Client: What is the target, and where does the binder sit?

Consultant: It is an antitoxin SocA-like Panacea domain-containing protein from a Thermoprotei archaeon, possibly just one domain of it. The site centres on a helix rich in charged residues and the loop and strand that follow.

Client: Here is the target sequence: MSSKEIVAYVMWKLGCTHPFRISRLLLLAEYSYRETYGKALAEDLTYRGAEFGFYIEELPRIIEKYEKSGCIERDEQRKCLKFTCNPPSLSGAEKKLLDKIIDETRKLEDKQLNKLVLHHPLYSEIVKEMR

The starting antibody Fv, numbered sequentially along each chain, is: VH: EVQLVQSGAEVKKPGESLNISCKASGYTFTDYLIAWVRQLPGKGLEWMGIIDPDIDQIRYSPSFQGQVTISADKSISTAYLQWRSLKASDSAVYYCARSPDEDDRDGLWGRGTLVTVSS VL: QSVLTQPPSVSGAPGQRVTISCAGSSSNIGGYDYIYWYQQLPGTAPKLLIYGANKRASGVPDRFSGSKSGTSASLAITGLQAEDEADYYCQSLDNSIPGTNVFGTGTKVTVL

Computed backbone of the complex, before any changes:
Amino acid sequence: MSSKEIVAYVMWKLGCTHPFRISRLLLLAEYSYRETYGKALAEDLTYRGAEFGFYIEELPRIIEKYEKSGCIERDEQRKCLKFTCNPPSLSGAEKKLLDKIIDETRKLEDKQLNKLVLHHPLYSEIVKEMR
Amino acid sequence: EVQLVQSGAEVKKPGESLNISCKASGYTFTDYLIAWVRQLPGKGLEWMGIIDPDIDQIRYSPSFQGQVTISADKSISTAYLQWRSLKASDSAVYYCARSPDEDDRDGLWGRGTLVTVSS
Amino acid sequence: QSVLTQPPSVSGAPGQRVTISCAGSSSNIGGYDYIYWYQQLPGTAPKLLIYGANKRASGVPDRFSGSKSGTSASLAITGLQAEDEADYYCQSLDNSIPGTNVFGTGTKVTVL
């Protein structure tokens, strides 16, 4: 499954959300998928270390592409993005995993979510050092 | 070699249908958007519409909504612009273009397809 | 529906600076940085000069620069050369219908 489809699904499921939260949920999904199936969920995403934790190198370009296709709605007051097109079809396993992660983390504040993500045992294996 | 190769010039009569193509090579077709642009003789550029081949999402300029059909075939990395029934006023050059990204790339344009509609 | 308004022509002597305005609205230039400038030489496809309002495309000399302020964008050409004589178009995303774009009316640059 392509990274673009996973990003679109996560954005669609979350409603209006900030890219900070999108990236943390994507890494949580990567952890869970690797623990369950022994392989990467999205092979075309690069997780890179930074002062605030990490960023996904490809995420701004994916968001830009969807905005240019008319699939992104920006809310300037809430400082969030909403995916407004039809979500991609995911496999049953992928959809179930993503839905579970989103539901389990919905009540966590961004700080709590970031802490959970940064302290995971697989973090150093997946997140590449700063350039 | 990264390129957009458009189908050749067309000479048609009013009322005929037409399908012109734009074949991408040298890059991942589904990573980018393809726009269609019309240029009437001696006139400026007109934005017609755009397709995201990854999710098959299409948007038209209001001026072209219902006048043309934009589509793509991912399996052969090709975008299409189609008319059901051509008018003499459709005589123009039609370009396909790929949107640039943050990687400091040249804008990628086809060479254009000249369409002449006359009786 | 919408169109970006450009002056029909501008002119300058070799070595001079010219600017081309591109007047839009809050639904396009005012709201987004998805703004492009193109050069079109006679009989050829347009060539990208500027994207993202102010970023030069690959191979474009730094005497071409783009900017925006409010609902207007501008292209500046310094050190004007004979080969800069061409038609120039701005383009912007226009979110009055999400995902659509509009071109400017075009500007002919004449080198005196």

How are the variants judged?

Consultant: Each is compared with the incumbent, the best design so far. All structures and effects on binding come from computation, not experiment.

Client: What about tyrosine in place of light Pro98, which rests against target Gly70 from CDR-L3?

Consultant: Predicted binding is weaker. Tyrosine keeps Gly70 and reaches Glu73, but its large ring may fit poorly where this target loop runs into the strand.

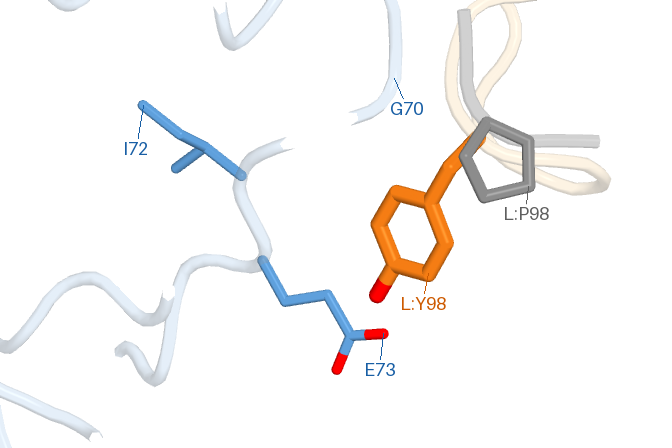
Tyrosine in place of light Pro98 near target Gly70, Ile72 and Glu73, with the old side chain gray, the new orange and the target blue. Each close-up shows one of several predicted models, with close polar atoms joined by dashes; the description keeps to bonds found in a majority of the models.

Client: And leucine in place of light Pro98, with aspartate in place of heavy Ser99, a CDR-H3 residue lacking any steady contact?

Consultant: This variant outperforms in silico and becomes the incumbent. Heavy Asp99 forms a salt bridge with target Lys68, while light Leu98 covers target Gly70, Glu73 and Thr84. Charge pairing and broader packing could both help, and their shares cannot be separated.

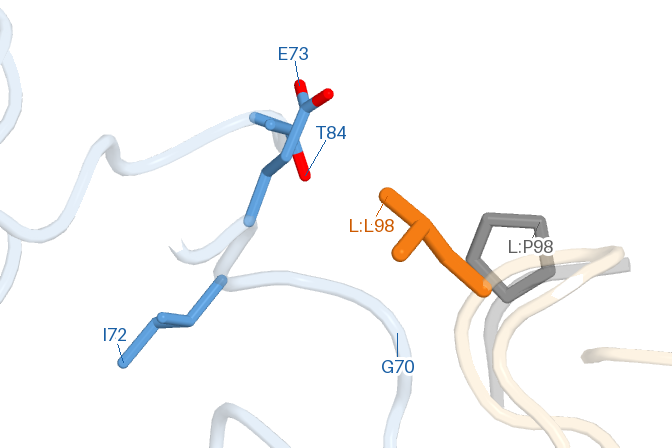
Leucine in place of light Pro98, beside target Gly70, Ile72, Glu73 and Thr84.

Client: Light Tyr34, in CDR-L1, lies against target Glu64, Glu67 and Lys68 and hydrogen-bonds to Glu67. What does asparagine do in its place?

Consultant: Predicted binding is far weaker. The variant has no reliable modelled placement, so I can only suggest that a small amide cannot span the helix as the ring does.

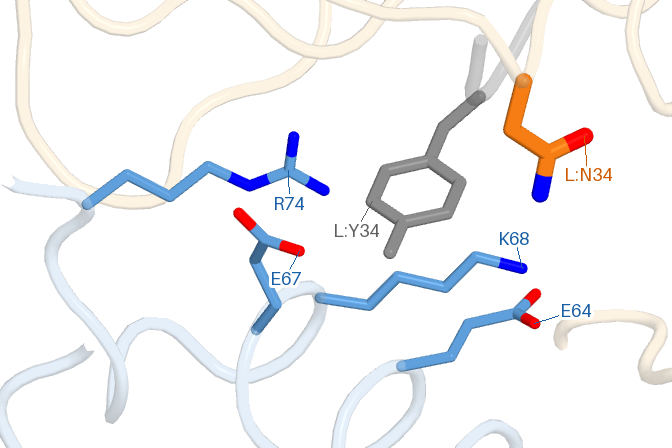
Asparagine in place of light Tyr34, superimposed on the earlier pose, with target Glu64, Glu67, Lys68 and Arg74.

Client: How about threonine in place of heavy Leu33, the CDR-H1 residue nestled against target Lys65, Lys68 and Ser69?

Consultant: It underperforms in silico. Threonine only grazes Lys65 and Ser69, probably being too short to reach the greasy stems of the lysines properly.

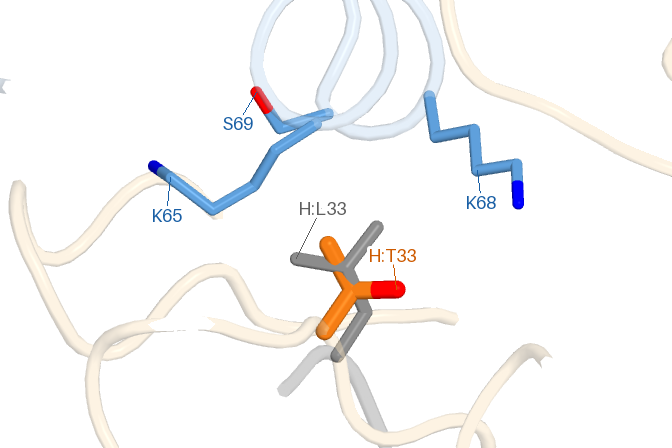
Threonine in place of heavy Leu33, facing target Lys65, Lys68 and Ser69.

Client: Take glutamate in place of heavy Asp103, which pairs with target Arg61, plus lysine in place of light Leu98, which covers target Gly70, Glu73 and Thr84.

Consultant: Together they give weaker predicted binding. Glutamate touches Arg61 without a salt bridge, and lysine merely brushes Gly70, Ile72 and Glu73. Either loss could be responsible.

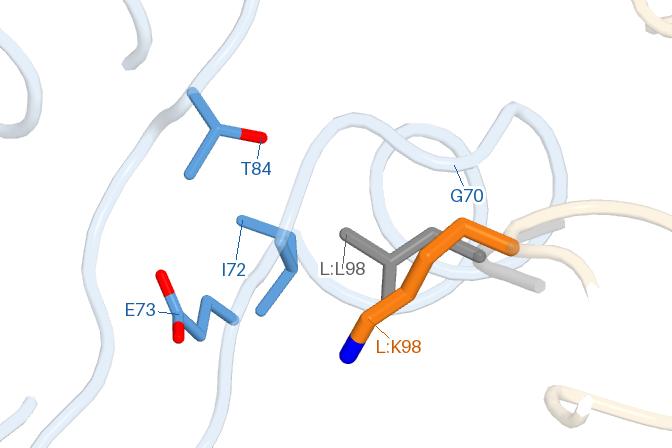
Lysine in place of light Leu98, near target Gly70, Ile72, Glu73 and Thr84.

Client: What of methionine in place of heavy Leu33, against target Lys65, Lys68 and Ser69?

Consultant: The variant underperforms in silico. Methionine keeps Lys68 and Ser69 but misses Lys65, and heavy Asp99 no longer packs against Lys68. Taken with threonine, this suggests leucine's length and branched shape both matter.

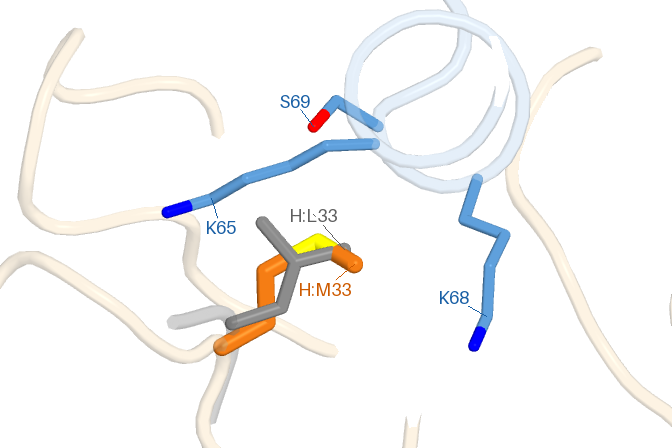
Methionine in place of heavy Leu33, with target Lys65, Lys68 and Ser69.

Client: Heavy Arg59, in CDR-H2, hydrogen-bonds to the backbone of target Gly70. Suppose serine takes its place, with arginine in place of light Tyr34, on target Glu64, Glu67 and Lys68?

Consultant: Predicted binding becomes much weaker. Serine touches target Ser69 instead of Gly70, and arginine retains only Glu64, forming no salt bridge despite the nearby acids. Both original hydrogen bonds vanish, so neither replacement takes the blame alone.

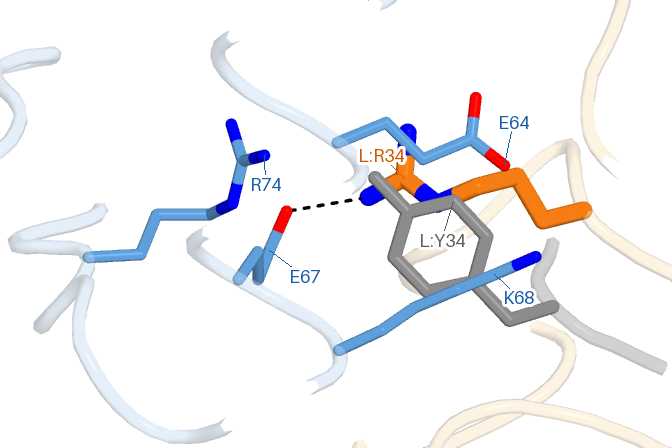
Arginine in place of light Tyr34, near target Glu64, Glu67, Lys68 and Arg74.

Client: And tryptophan in place of light Tyr34, against those same three helix residues?

Consultant: It underperforms badly in silico. Tryptophan touches all three, but its hydrogen bond goes to target Glu64 rather than Glu67, and heavy Asp103 loses its salt bridge to target Arg61. Being aromatic seems insufficient; tyrosine's size and hydroxyl position probably count.

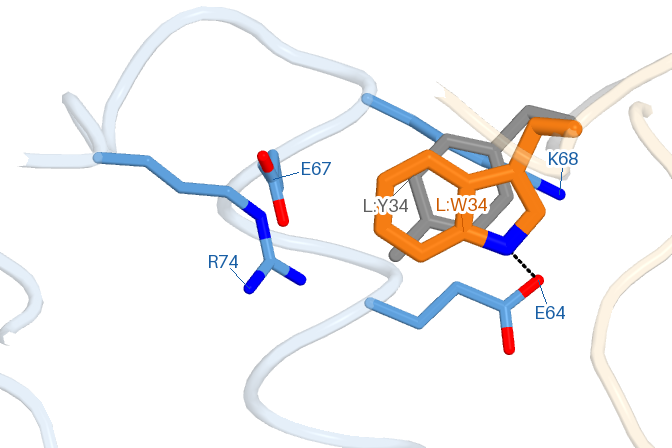
Tryptophan in place of light Tyr34, alongside target Glu64, Glu67, Lys68 and Arg74.

Client: What about arginine in place of light Asn95, which just skims target Glu67 from CDR-L3?

Consultant: Predicted binding is essentially unchanged, and the incumbent stays. Arginine only brushes target Arg74 and Glu76, so this position appears peripheral.

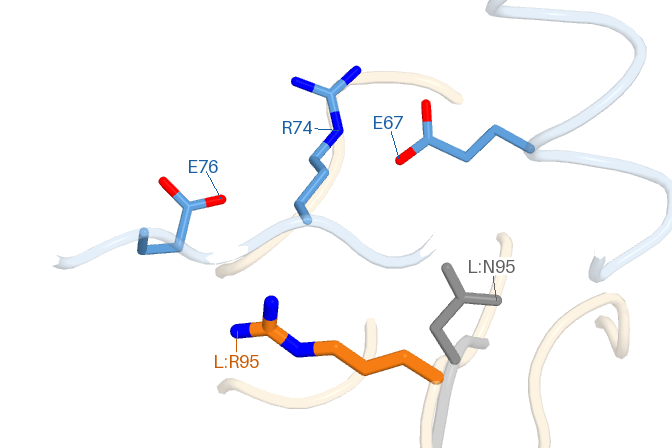
Arginine in place of light Asn95, near target Glu67, Arg74 and Glu76.

Client: Consider lysine in place of both heavy Arg59, which holds the target Gly70 backbone, and heavy Asp99, which pairs with target Lys68.

Consultant: The pair makes predicted binding far weaker, and no trustworthy pose emerges. A lysine at heavy 99 would presumably repel Lys68, though losing the arginine may matter too.

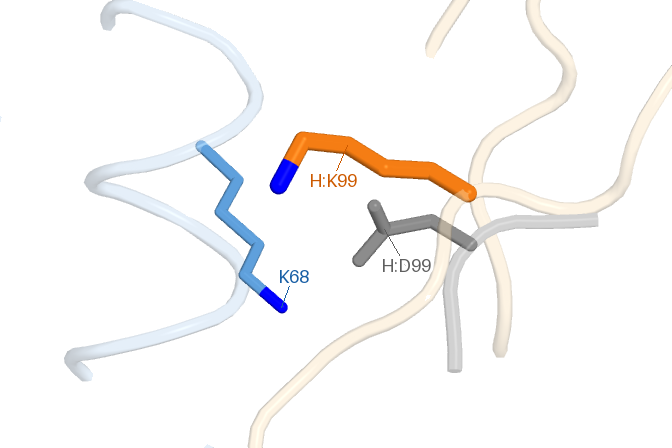
Lysine in place of heavy Asp99, overlaid on the earlier pose, with target Lys68.

Client: What happens with alanine in place of light Tyr34, the ring over target Glu64, Glu67 and Lys68?

Consultant: It underperforms in silico by a wide margin. Only a faint touch on Lys68 remains. A methyl group supplies neither the broad surface nor the hydrogen bond, which likely explains the drop.

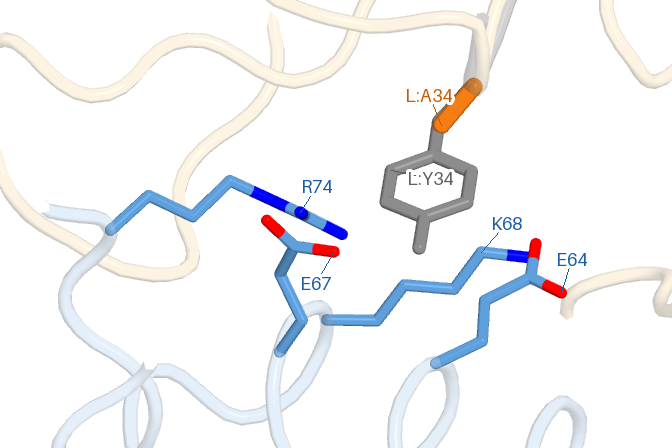
Alanine in place of light Tyr34, opposite target Glu64, Glu67, Lys68 and Arg74.

Client: Heavy Asp52, in CDR-H2, forms salt bridges with target Lys4 and Lys65 and touches Ser69. How does tryptophan fare in its place?

Consultant: Predicted binding is stronger, making this the incumbent. The ring lies against Lys4, Lys65 and Tyr66, and heavy Gln57 gains a hydrogen bond to the target Ser69 backbone. Burying lysine stems and an aromatic surface may be worth more than salt bridges that compete with water.

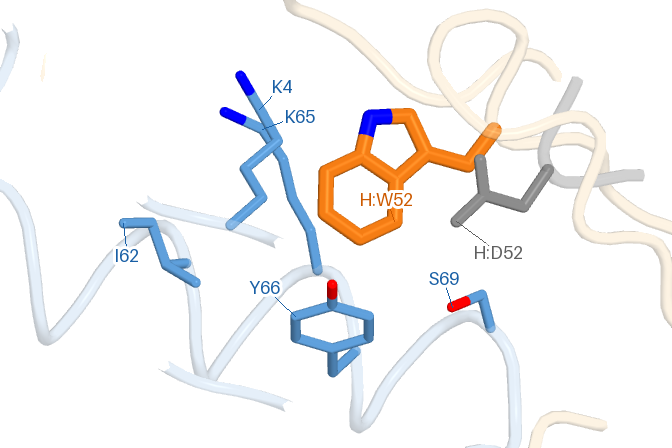
Tryptophan in place of heavy Asp52, among target Lys4, Ile62, Lys65, Tyr66 and Ser69.

Client: In that background, what about tyrosine in place of light Leu98, on target Gly70, Glu73 and Thr84?

Consultant: That variant underperforms in silico. Tyrosine holds only Glu73, suggesting that a compact aliphatic side chain suits this patch better than an aromatic ring.

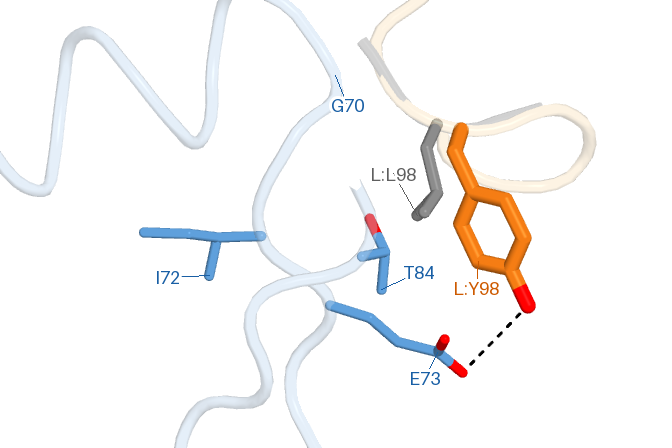
Tyrosine in place of light Leu98, by target Gly70, Ile72, Glu73 and Thr84.

Client: And proline in place of heavy Asp101, which touches target Arg61 and forms a salt bridge with Lys65?

Consultant: It outperforms in silico and is carried forward. Proline keeps Arg61 and gives up the salt bridge, while the backbone of heavy Glu102 gains a hydrogen bond to target Glu64. Proline restricts backbone motion, so it may hold CDR-H3 in a helpful shape.

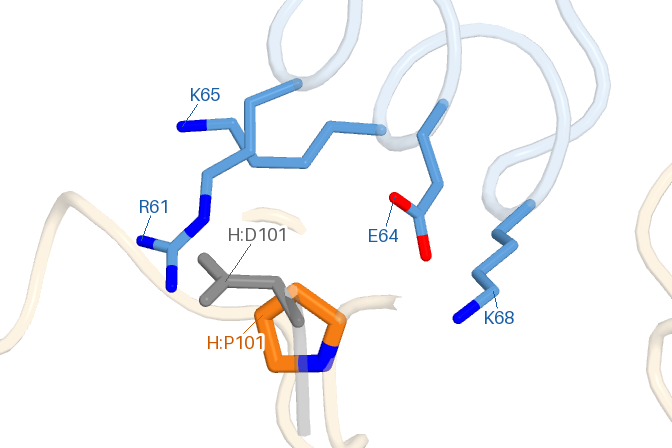
Proline in place of heavy Asp101, near target Arg61, Glu64, Lys65 and Lys68.

Client: What about serine in place of heavy Asp103, the salt-bridge partner of target Arg61?

Consultant: Predicted binding stays about level, so the aspartate remains. Serine makes no lasting contact, but the backbone of heavy Asp31 picks up Arg61. The bridge may contribute little, or that new hydrogen bond may compensate.

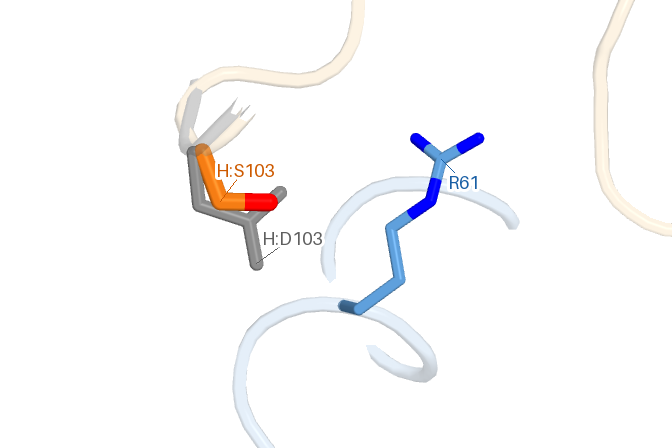
Serine in place of heavy Asp103, with target Arg61.

Client: Heavy Gln57 touches target Ser69 and Cys71 and hydrogen-bonds to the Ser69 backbone. What does phenylalanine do in its place?

Consultant: Much weaker binding is predicted. The ring touches both residues but cannot make that hydrogen bond, and heavy Arg59 loses its hold on target Gly70. This stretch of backbone apparently needs polar partners.

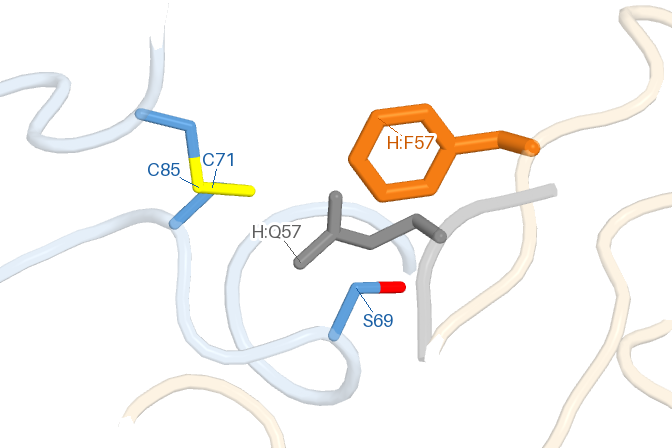
Phenylalanine in place of heavy Gln57, beside target Ser69, Cys71 and Cys85.

Client: And glutamate in place of heavy Asp54, which leans on target Lys4 and forms a salt bridge with it?

Consultant: It performs about the same in silico and is not kept. Both interactions persist, perhaps because the flexible lysine accommodates either length of acid.

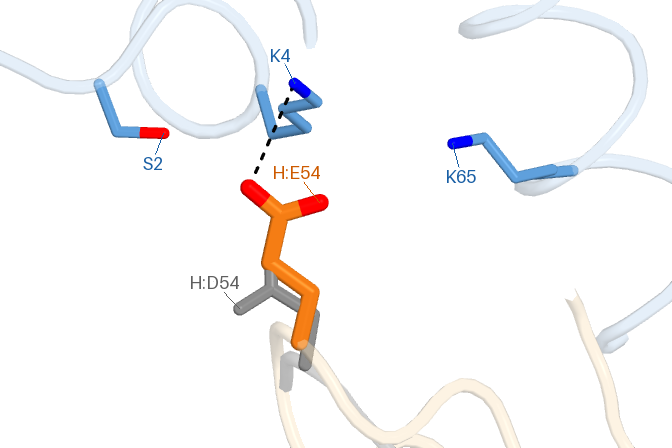
Glutamate in place of heavy Asp54, near target Ser2, Lys4 and Lys65.

Client: Which design is best overall?

Consultant: The one carrying heavy Trp52, Asp99 and Pro101 with light Leu98. Its predicted binding is far stronger than the starting design's, and its interface is modelled with confidence.

Its sequence is: VH: EVQLVQSGAEVKKPGESLNISCKASGYTFTDYLIAWVRQLPGKGLEWMGIIWPDIDQIRYSPSFQGQVTISADKSISTAYLQWRSLKASDSAVYYCARDPPEDDRDGLWGRGTLVTVSS VL: QSVLTQPPSVSGAPGQRVTISCAGSSSNIGGYDYIYWYQQLPGTAPKLLIYGANKRASGVPDRFSGSKSGTSASLAITGLQAEDEADYYCQSLDNSILGTNVFGTGTKVTVL

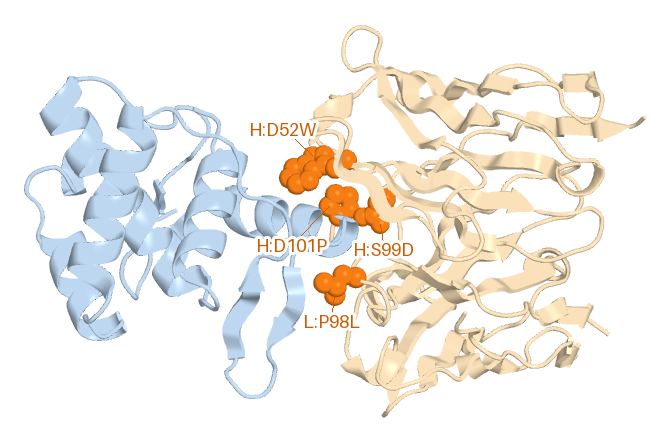
The whole final complex, with the target pale blue, the binder pale orange and the changed side chains as orange spheres.

Client: So what does this target want from a binder?

Consultant: The predictions favor close packing along its charged helix: tyrosine at light 34 across target Glu64, Glu67 and Lys68, leucine at heavy 33 between target Lys65 and Lys68, and tryptophan at heavy 52 against target Lys4, Lys65 and Tyr66. They also favor proline at heavy 101 and glutamine at heavy 57, which bonds to the target's backbone. Heavy Asp99 facing target Lys68, heavy Arg59 on target Gly70 and compact light Leu98 look useful, though the evidence for the first two comes only from paired replacements.

They argue against replacing light Tyr34 or heavy Leu33, against phenylalanine at heavy 57, and against tyrosine or probably lysine at light 98. Light 95 and heavy 54 and 103 tolerate some change. Although the site is highly charged, shape and backbone hydrogen bonds seem to count for more than collecting salt bridges.